# Mutating a nanobody against a YppE family protein

Target, a YppE family protein from Peribacillus tepidiphilus: MDYENVRSATNDLIRLNNRCNEIFEETRRNDKEPDFYQQVKPFADEVQGTSEKWLELMGNWIKKENPRYIHLIQCIQTVENLNMIAVQAFYPKTSYNRFKSHYQSVDFQLKNILKHVSDCVHGN

Starting nanobody: QVQLQESGGGLVQAGGSLRLSCAASGTSVSRNIMGWYRQAPGKEREFVATISKLGIIVYADSVKGRFTISRDNAKNTVYLQMNSLKPEDTAVYYCAVFEFTEGGDPDALAYWGQGTQVTVSS

Structure prediction before any mutation:
Amino acid sequence: MDYENVRSATNDLIRLNNRCNEIFEETRRNDKEPDFYQQVKPFADEVQGTSEKWLELMGNWIKKENPRYIHLIQCIQTVENLNMIAVQAFYPKTSYNRFKSHYQSVDFQLKNILKHVSDCVHGN
Amino acid sequence: QVQLQESGGGLVQAGGSLRLSCAASGTSVSRNIMGWYRQAPGKEREFVATISKLGIIVYADSVKGRFTISRDNAKNTVYLQMNSLKPEDTAVYYCAVFEFTEGGDPDALAYWGQGTQVTVSS
Repeated sequence: MDYENVRSATNDLIRLNNRCNEIFEETRRNDKEPDFYQQVKPFADEVQGTSEKWLELMGNWIKKENPRYIHLIQCIQTVENLNMIAVQAFYPKTSYNRFKSHYQSVDFQLKNILKHVSDCVHGN
Repeated sequence: QVQLQESGGGLVQAGGSLRLSCAASGTSVSRNIMGWYRQAPGKEREFVATISKLGIIVYADSVKGRFTISRDNAKNTVYLQMNSLKPEDTAVYYCAVFEFTEGGDPDALAYWGQGTQVTVSS
């Protein structure tokens, strides 16, 4: 039960991270400054709220299960990177290489967490 | 070379307050995740609080509402204000910095201070 909540919330963040990348690709094609209140803020607020809930779930799960390969510090960094790129994705001036590096790092970490959450269920 | 120096520990009566300081050199408190951990005798080191680069703050449940983490970027210093202290808060308190490479490495380099003793008497 606890692992299903963590797993579901982690998948939500993977989907939001993928949405960040889609927005970024669209921004680069259109080369237009965003409307902050109509475009940036609603998405950024969704990412912030969802990632805060995920971080709370991860903190509780890590304390309860004491997993070997998942540390709270990495979860905090992942949330920070995701919230940063959720805003940066809308701006044409954002560095392609830096954006992609953060996007890929978030994707890697979230998928790694999914894997180890499944392993803890099986007694790994 | 990264160095962290804690100060502000001591003996205090239950219900009292202490403010711990962590002066950093060789790293930036504003560009890294900074944290406080503690270790009581015979127990494992436990998480107390962190503050991230963007100001995301996390507390352990046992200290939430009583402790406040903050930083002063100009002094390159992190603080832990501890109010309503209890005997179970007695521990050596450690400052930590967690350095991530920008956008690349999922693992942090962790650096620790020497610790400062906090003793809360009944």

The site centred on a helical stretch of the target, where nonpolar Leu72, Ile73, Ile76 and Val79 lay beside polar Gln77 and Glu80. The nanobody's CDR1 and CDR3 covered target Ile73 and Gln77, while CDR2 met target Ile76, Val79 and Glu80.

All structures here were computed, and every verdict on binding is a prediction from a modelled interface, not a measurement. Each step mutated the baseline, meaning the best design so far. Numbering is sequential along each chain, and residues belong to the nanobody unless marked as the target's.

## Step 1: Leu54 to Lys and Glu102 to Trp

Leu54 in CDR2 lay against target Glu80 and shared a backbone hydrogen bond with it, while Glu102 in CDR3 formed a salt bridge with target Arg98. Against the baseline, the Lys54 and Trp102 variant lost heavily on predicted affinity.

It could not be placed reliably on the target. Losing the salt bridge may have contributed, but neither mutation was tried alone.

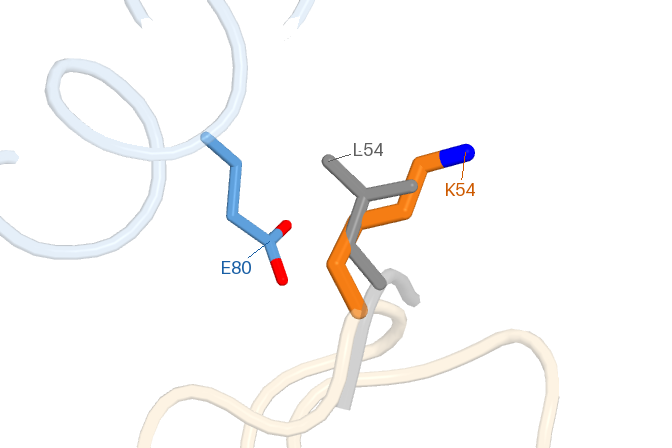
Leu54 to Lys beside target Glu80, with the old side chain gray, the new one orange and the target blue. Only one of the repeated predictions is pictured each time, with dashes for its possible hydrogen bonds; the discussion ignores those that don't recur across predictions.

## Step 2: Lys53 to Pro

Lys53 in CDR2 touched target Glu80 and made a backbone hydrogen bond to it. For the Pro53 variant, binding was expected to be stronger, and it became the baseline.

Proline kept the contact without the hydrogen bond, and neighbouring Leu54 reached target Asn83. Its ring restricts the backbone, which may have held CDR2 in a favorable shape.

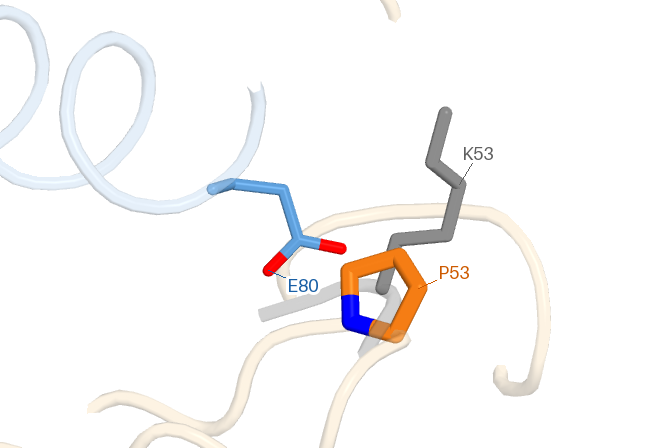
Lys53 to Pro beside target Glu80.

## Step 3: Pro106 to Leu

Pro106 in CDR3 only grazed target Gln74. The prediction was that Leu106, if tested, should come out ahead of the baseline, so it was kept.

Leucine settled against target Gln77 and Gln109, and backbone hydrogen bonds rearranged nearby. Its longer side chain probably covered surface that proline could not reach; even polar glutamine offers methylene groups for such contact.

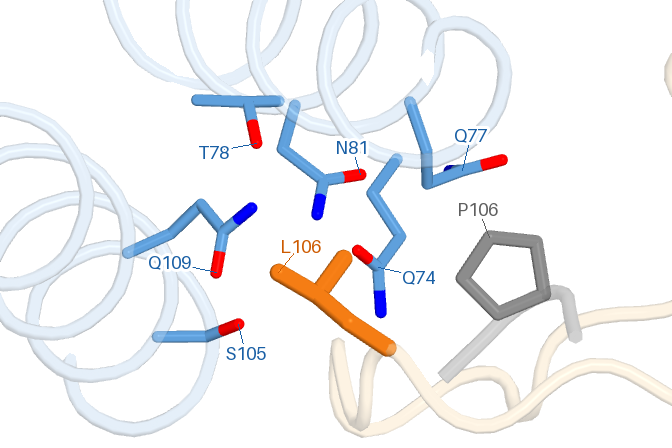
Pro106 to Leu near target Gln74, Gln77 and Gln109, with the old binder laid onto the new pose.

## Step 4: Gly103 to Asn and Ala108 to Tyr

In CDR3, Gly103 made a backbone hydrogen bond to target Ser101, and Ala108 had no lasting contact. The Asn103 and Tyr108 variant beat the baseline on predicted affinity, and both mutations were carried forward.

Asn103 preserved the bond, Tyr108 rested on target Ile73 and Gln74, and Gly104 gained a backbone hydrogen bond to target Asn81. The ring plausibly widened the interface, although the gain belongs to the pair.

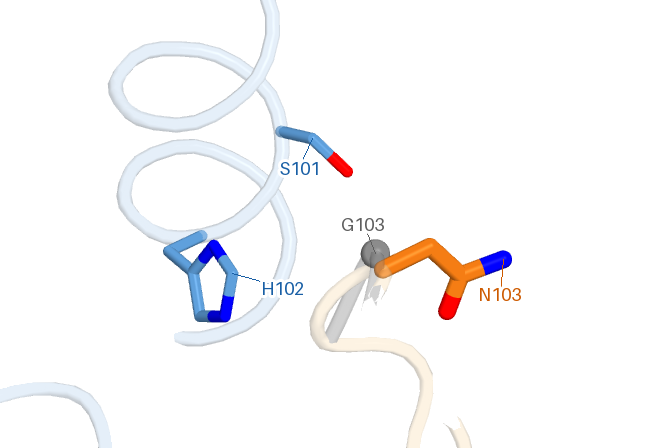
Gly103 to Asn beside target Ser101 and His102.

## Step 5: Ser52 to Ala

Ser52 in CDR2 was hydrogen-bonded to target Glu80. With Ala52, expected binding was on par with the baseline's, so serine stayed.

Alanine touched target Glu80 without bonding to it. The hydroxyl appeared dispensable, perhaps because a hydrogen bond at an interface often just replaces one to water.

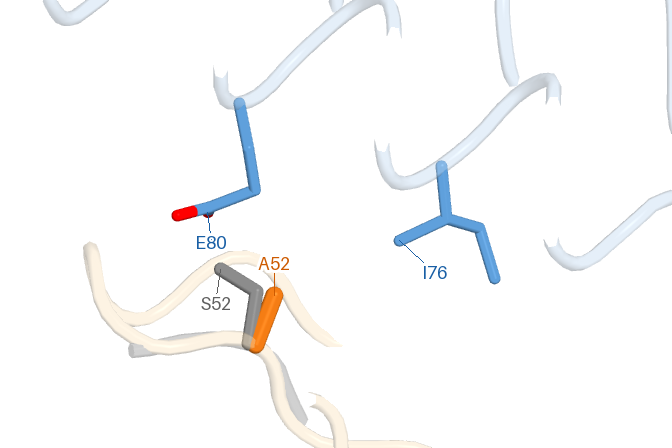
Ser52 to Ala beside target Ile76 and Glu80.

## Step 6: Phe98 to Arg and Leu106 to Glu

Phe98 in CDR3 leaned on target Ile73, while Leu106 contacted target Gln74, Gln77 and Gln109. The Arg98 and Glu106 variant was predicted to finish far behind the baseline.

No dependable binding arrangement emerged. Both mutations put charges where nonpolar groups had met the target, and stripping water from those charges was probably costly.

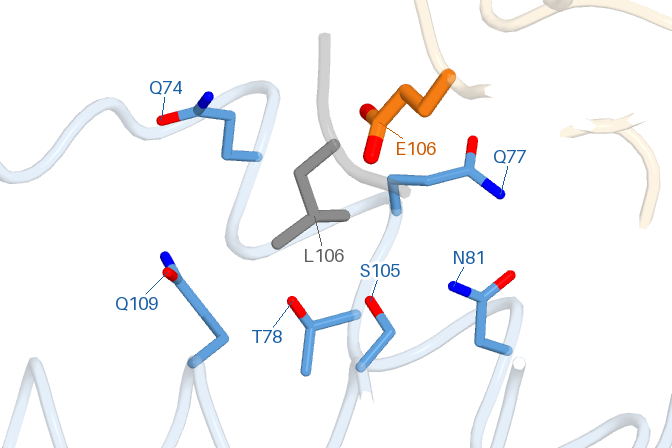
Leu106 to Glu near target Gln74, Gln77 and Gln109, with the variant laid onto the earlier design's pose.

## Step 7: Pro53 to Asp and Phe100 to Thr

Pro53 touched target Glu80, and Phe100 in CDR3 covered target Ile73 and Gln77. Against the baseline, the Asp53 and Thr100 variant lost by a wide margin on computed affinity.

Its position on the target was uncertain. Aspartate may have repelled target Glu80, and threonine was probably too small to replace the ring.

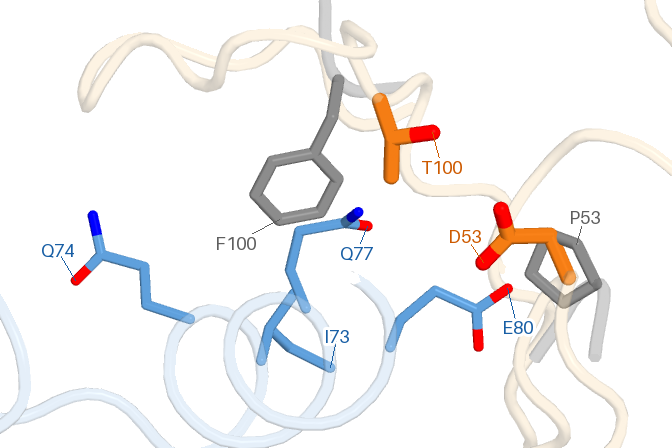
Phe100 to Thr and Pro53 to Asp near target Ile73, Gln77 and Glu80, with the variant laid onto the earlier design's pose.

## Step 8: Phe98 to Leu

Phe98, which sat against target Ile73, was next mutated alone. For the Leu98 variant, binding was expected to be far weaker than the baseline's.

Leucine still reached target Ile73, but Thr50 parted from target Ile76 and Gly104 lost its bond to target Asn81. These wider changes suggest that the ring helped seat the whole binding face, a job that nonpolar character alone could not do.

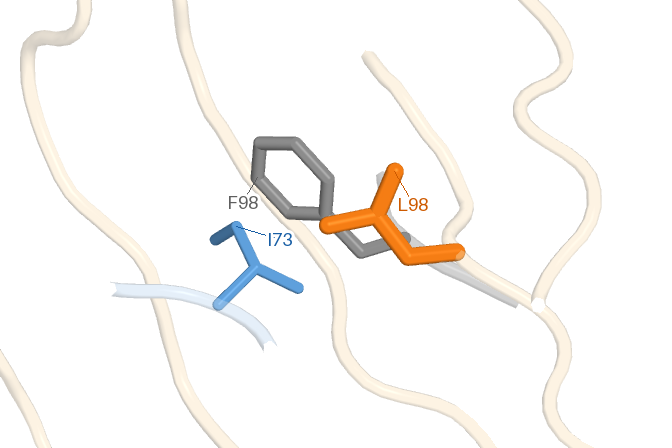
Phe98 to Leu beside target Ile73.

## Step 9: Ser52 to Thr and Thr101 to Pro

Ser52 was hydrogen-bonded to target Glu80, whereas Thr101 in CDR3 had no persistent partner. Modelling put the Thr52 and Pro101 variant ahead, and it became the baseline.

Thr52 kept the bond and added close contact with target Glu80. Pro101 stayed off the target, but adjacent Phe100 reached target Gln74. The extra methyl group, a stiffer CDR3 or both could have been responsible.

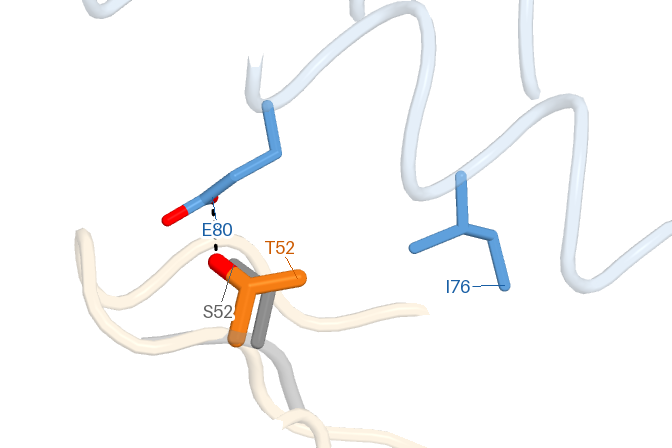
Ser52 to Thr beside target Ile76 and Glu80.

## Step 10: Phe100 to Ile

Phe100 now spanned target Ile73, Gln74 and Gln77. Against the baseline, the Ile100 variant lost on predicted affinity.

Isoleucine retained only the contact with target Gln77. A compact, branched side chain apparently could not cover as much helix as a flat ring.

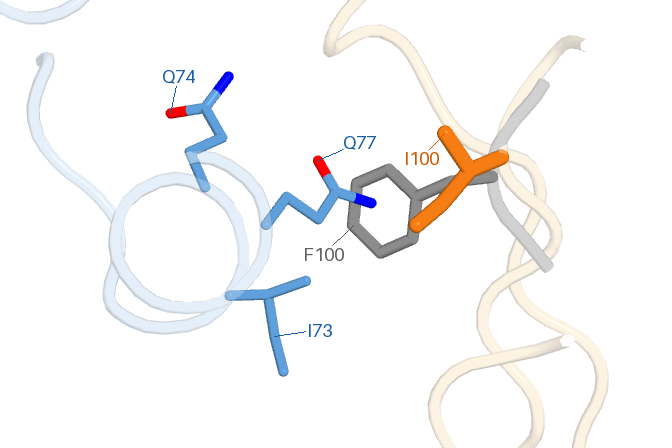
Phe100 to Ile beside target Ile73, Gln74 and Gln77.

## Step 11: Phe100 to Ser and Asn103 to His

Phe100 lay across the same patch, while Asn103 only brushed target Ser101 and His102. With Ser100 and His103, expected binding was weaker than the baseline's.

His103 rested against target His102, but Ser100 made no lasting contact and Leu106 let go of target Gln74. Removing the phenyl ring was the likelier cause, in line with step 10.

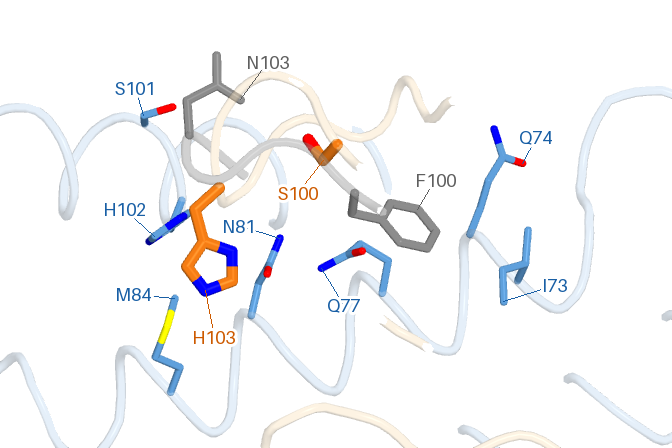
Phe100 to Ser and Asn103 to His near target Ile73, Gln74, Gln77 and His102.

## Step 12: Leu106 to Ile

Leu106 contacted target Gln74, Gln77 and Gln109, with a backbone hydrogen bond to the first. Ile106 was predicted to come out level with the baseline, so leucine stayed.

Isoleucine kept all of these except the contact with target Gln77, and Glu102 formed a salt bridge with target Arg98. The position seemed to tolerate a different shape of similar nonpolar bulk.

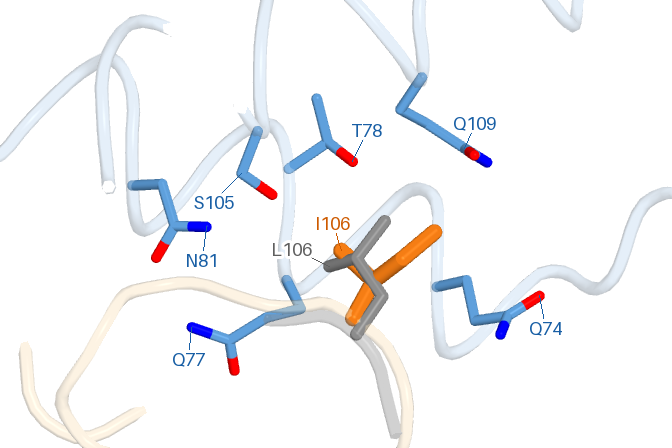
Leu106 to Ile near target Gln74, Gln77 and Gln109.

## Step 13: Tyr108 to His

Tyr108 rested on target Ile73 and Gln74. The His108 variant roughly tied with the baseline on modelled affinity and was not adopted.

Histidine only skimmed both residues, which suggests that close contact from this position was not essential.

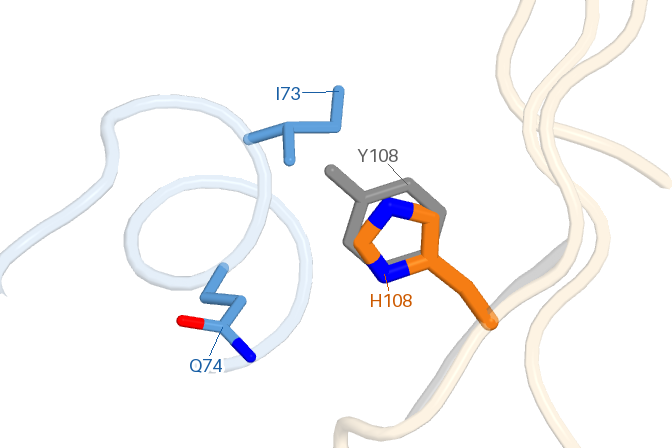
Tyr108 to His beside target Ile73 and Gln74.

## Step 14: Leu106 to Ser and Tyr108 to Leu

Leu106 lay among target Gln74, Gln77 and Gln109, and Tyr108 against target Ile73 and Gln74. For the Ser106 and Leu108 variant, binding was expected to be much weaker than the baseline's.

Both replacements made only glancing contact, and Gly104 lost its bond to target Asn81. Since position 108 had tolerated histidine, shrinking Leu106 may have mattered more, though this step could not separate them.

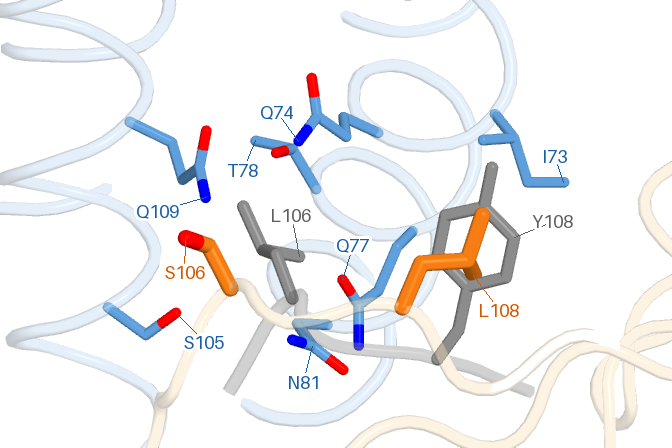
Leu106 to Ser and Tyr108 to Leu near target Ile73, Gln74, Gln77 and Gln109.

## Step 15: Ile33 to Ser and Thr52 to Ser

Ile33 in CDR1 met target Ile73 and Gln77, while Thr52 touched and hydrogen-bonded to target Glu80. The double serine variant was predicted to fall behind the baseline.

Ser33 scarcely reached its partners, and Ser52 kept only the hydrogen bond. Both mutations removed carbon from the interface, probably loosening the fit.

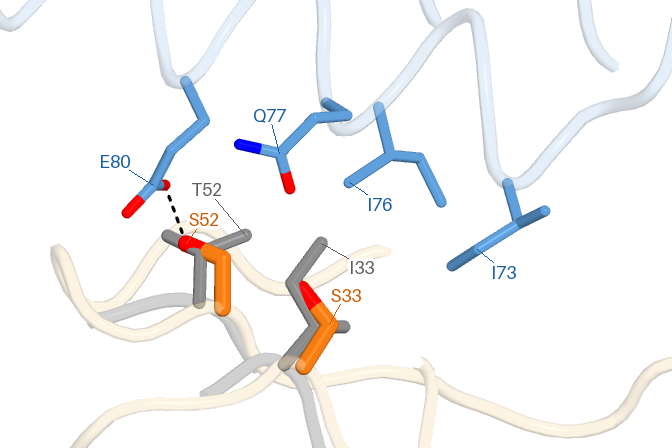
Ile33 to Ser and Thr52 to Ser near target Ile73, Ile76, Gln77 and Glu80.

## Step 16: Glu102 to Asp and Asn103 to Asp

Glu102 made backbone hydrogen bonds to target Arg98 and His102, and Asn103 lightly touched target Ser101 and His102. On predicted affinity, the double aspartate variant about tied with the baseline, which was retained.

Asp102 preserved those bonds, and Asp103 made a backbone hydrogen bond to target Ser101. This stretch seemed to work mainly through backbone contacts, gaining little from added negative charge.

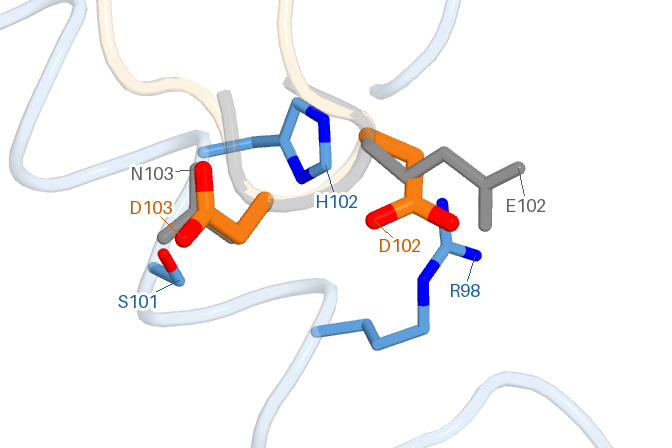
Glu102 to Asp and Asn103 to Asp near target Arg98, Ser101 and His102.

## Step 17: Leu54 to Lys and Asn103 to His

Leu54 lay against target Glu80, Asn83 and Met84, while Asn103 grazed target Ser101 and His102. With Lys54 and His103, binding was expected to be weaker than the baseline's.

Lys54 kept leucine's contacts and His103 added hydrogen bonds to target Arg98 and Ser101, so the local contacts do not explain the result. Elsewhere, Ile33 lost touch with target Ile73, and Phe100 with target Gln74, which may have outweighed the additions.

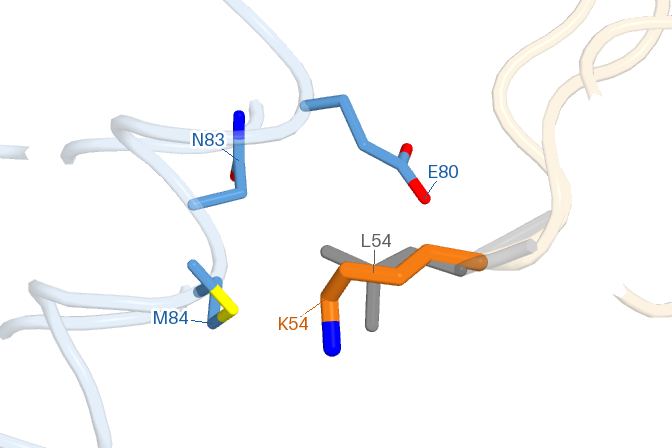
Leu54 to Lys beside target Glu80, Asn83 and Met84.

## Step 18: Ile33 to Tyr

Ile33 sat against target Ile73 and Gln77. The prediction was that Tyr33, if tested, should come out behind the baseline.

Tyrosine additionally reached target Ile76 and Glu80, but Leu54, Gly104 and Leu106 each gave up contact. The larger ring may have crowded the interface at their expense.

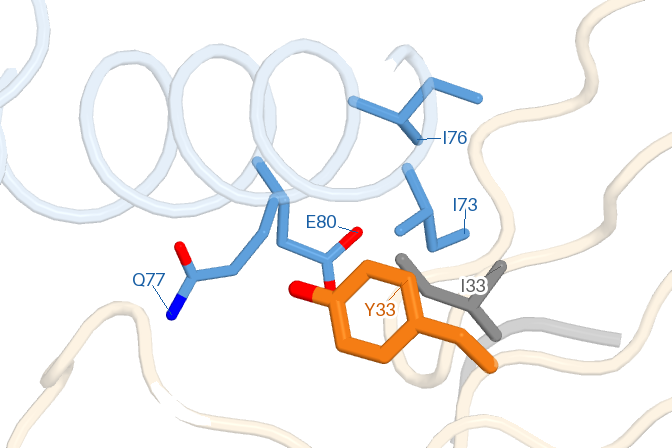
Ile33 to Tyr near target Ile73, Ile76, Gln77 and Glu80.

## The final design

The best design was the baseline from step 9, predicted to bind far more strongly than the starting nanobody. It carried Ser52 to Thr, Lys53 to Pro, Thr101 to Pro, Gly103 to Asn, Pro106 to Leu and Ala108 to Tyr, and its interface was modelled with confidence.

Final nanobody: QVQLQESGGGLVQAGGSLRLSCAASGTSVSRNIMGWYRQAPGKEREFVATITPLGIIVYADSVKGRFTISRDNAKNTVYLQMNSLKPEDTAVYYCAVFEFPENGDLDYLAYWGQGTQVTVSS

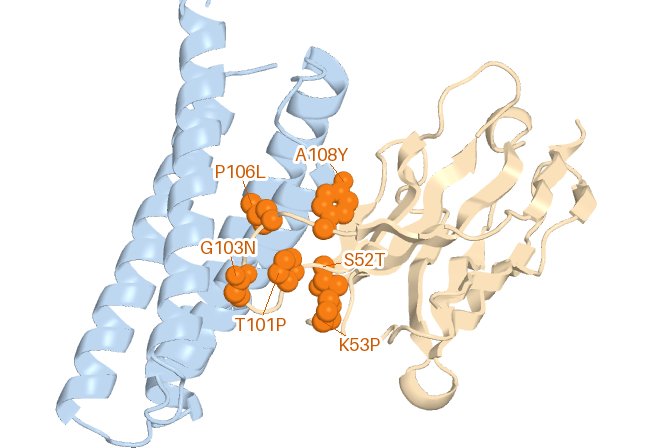
The whole final complex, with the target pale blue, the nanobody pale orange and side chains that differ from the start as orange spheres.

## What this target wants from a binder

The predictions favored well-fitted nonpolar side chains around target Ile73, Gln74 and Gln77: phenylalanine at nanobody positions 98 and 100, a medium-sized isoleucine at 33, and leucine or isoleucine at 106. Around target Glu80, they favored an uncharged CDR2 surface of Thr52, Pro53 and Leu54, although Thr52 earned its place only together with Pro101. There was more latitude at 102 and 103, which accepted a pair of aspartates, and at 108, which accepted tyrosine or histidine.

They disfavored replacing either phenylalanine with something smaller or enlarging position 33 to tyrosine. Variants with serine at 33 or 106, or a new charge at 53, 54, 98 or 106, were also predicted to bind more weakly, though each carried a second mutation. Overall, the predictions favored preserving the fit along the helix over collecting extra contacts.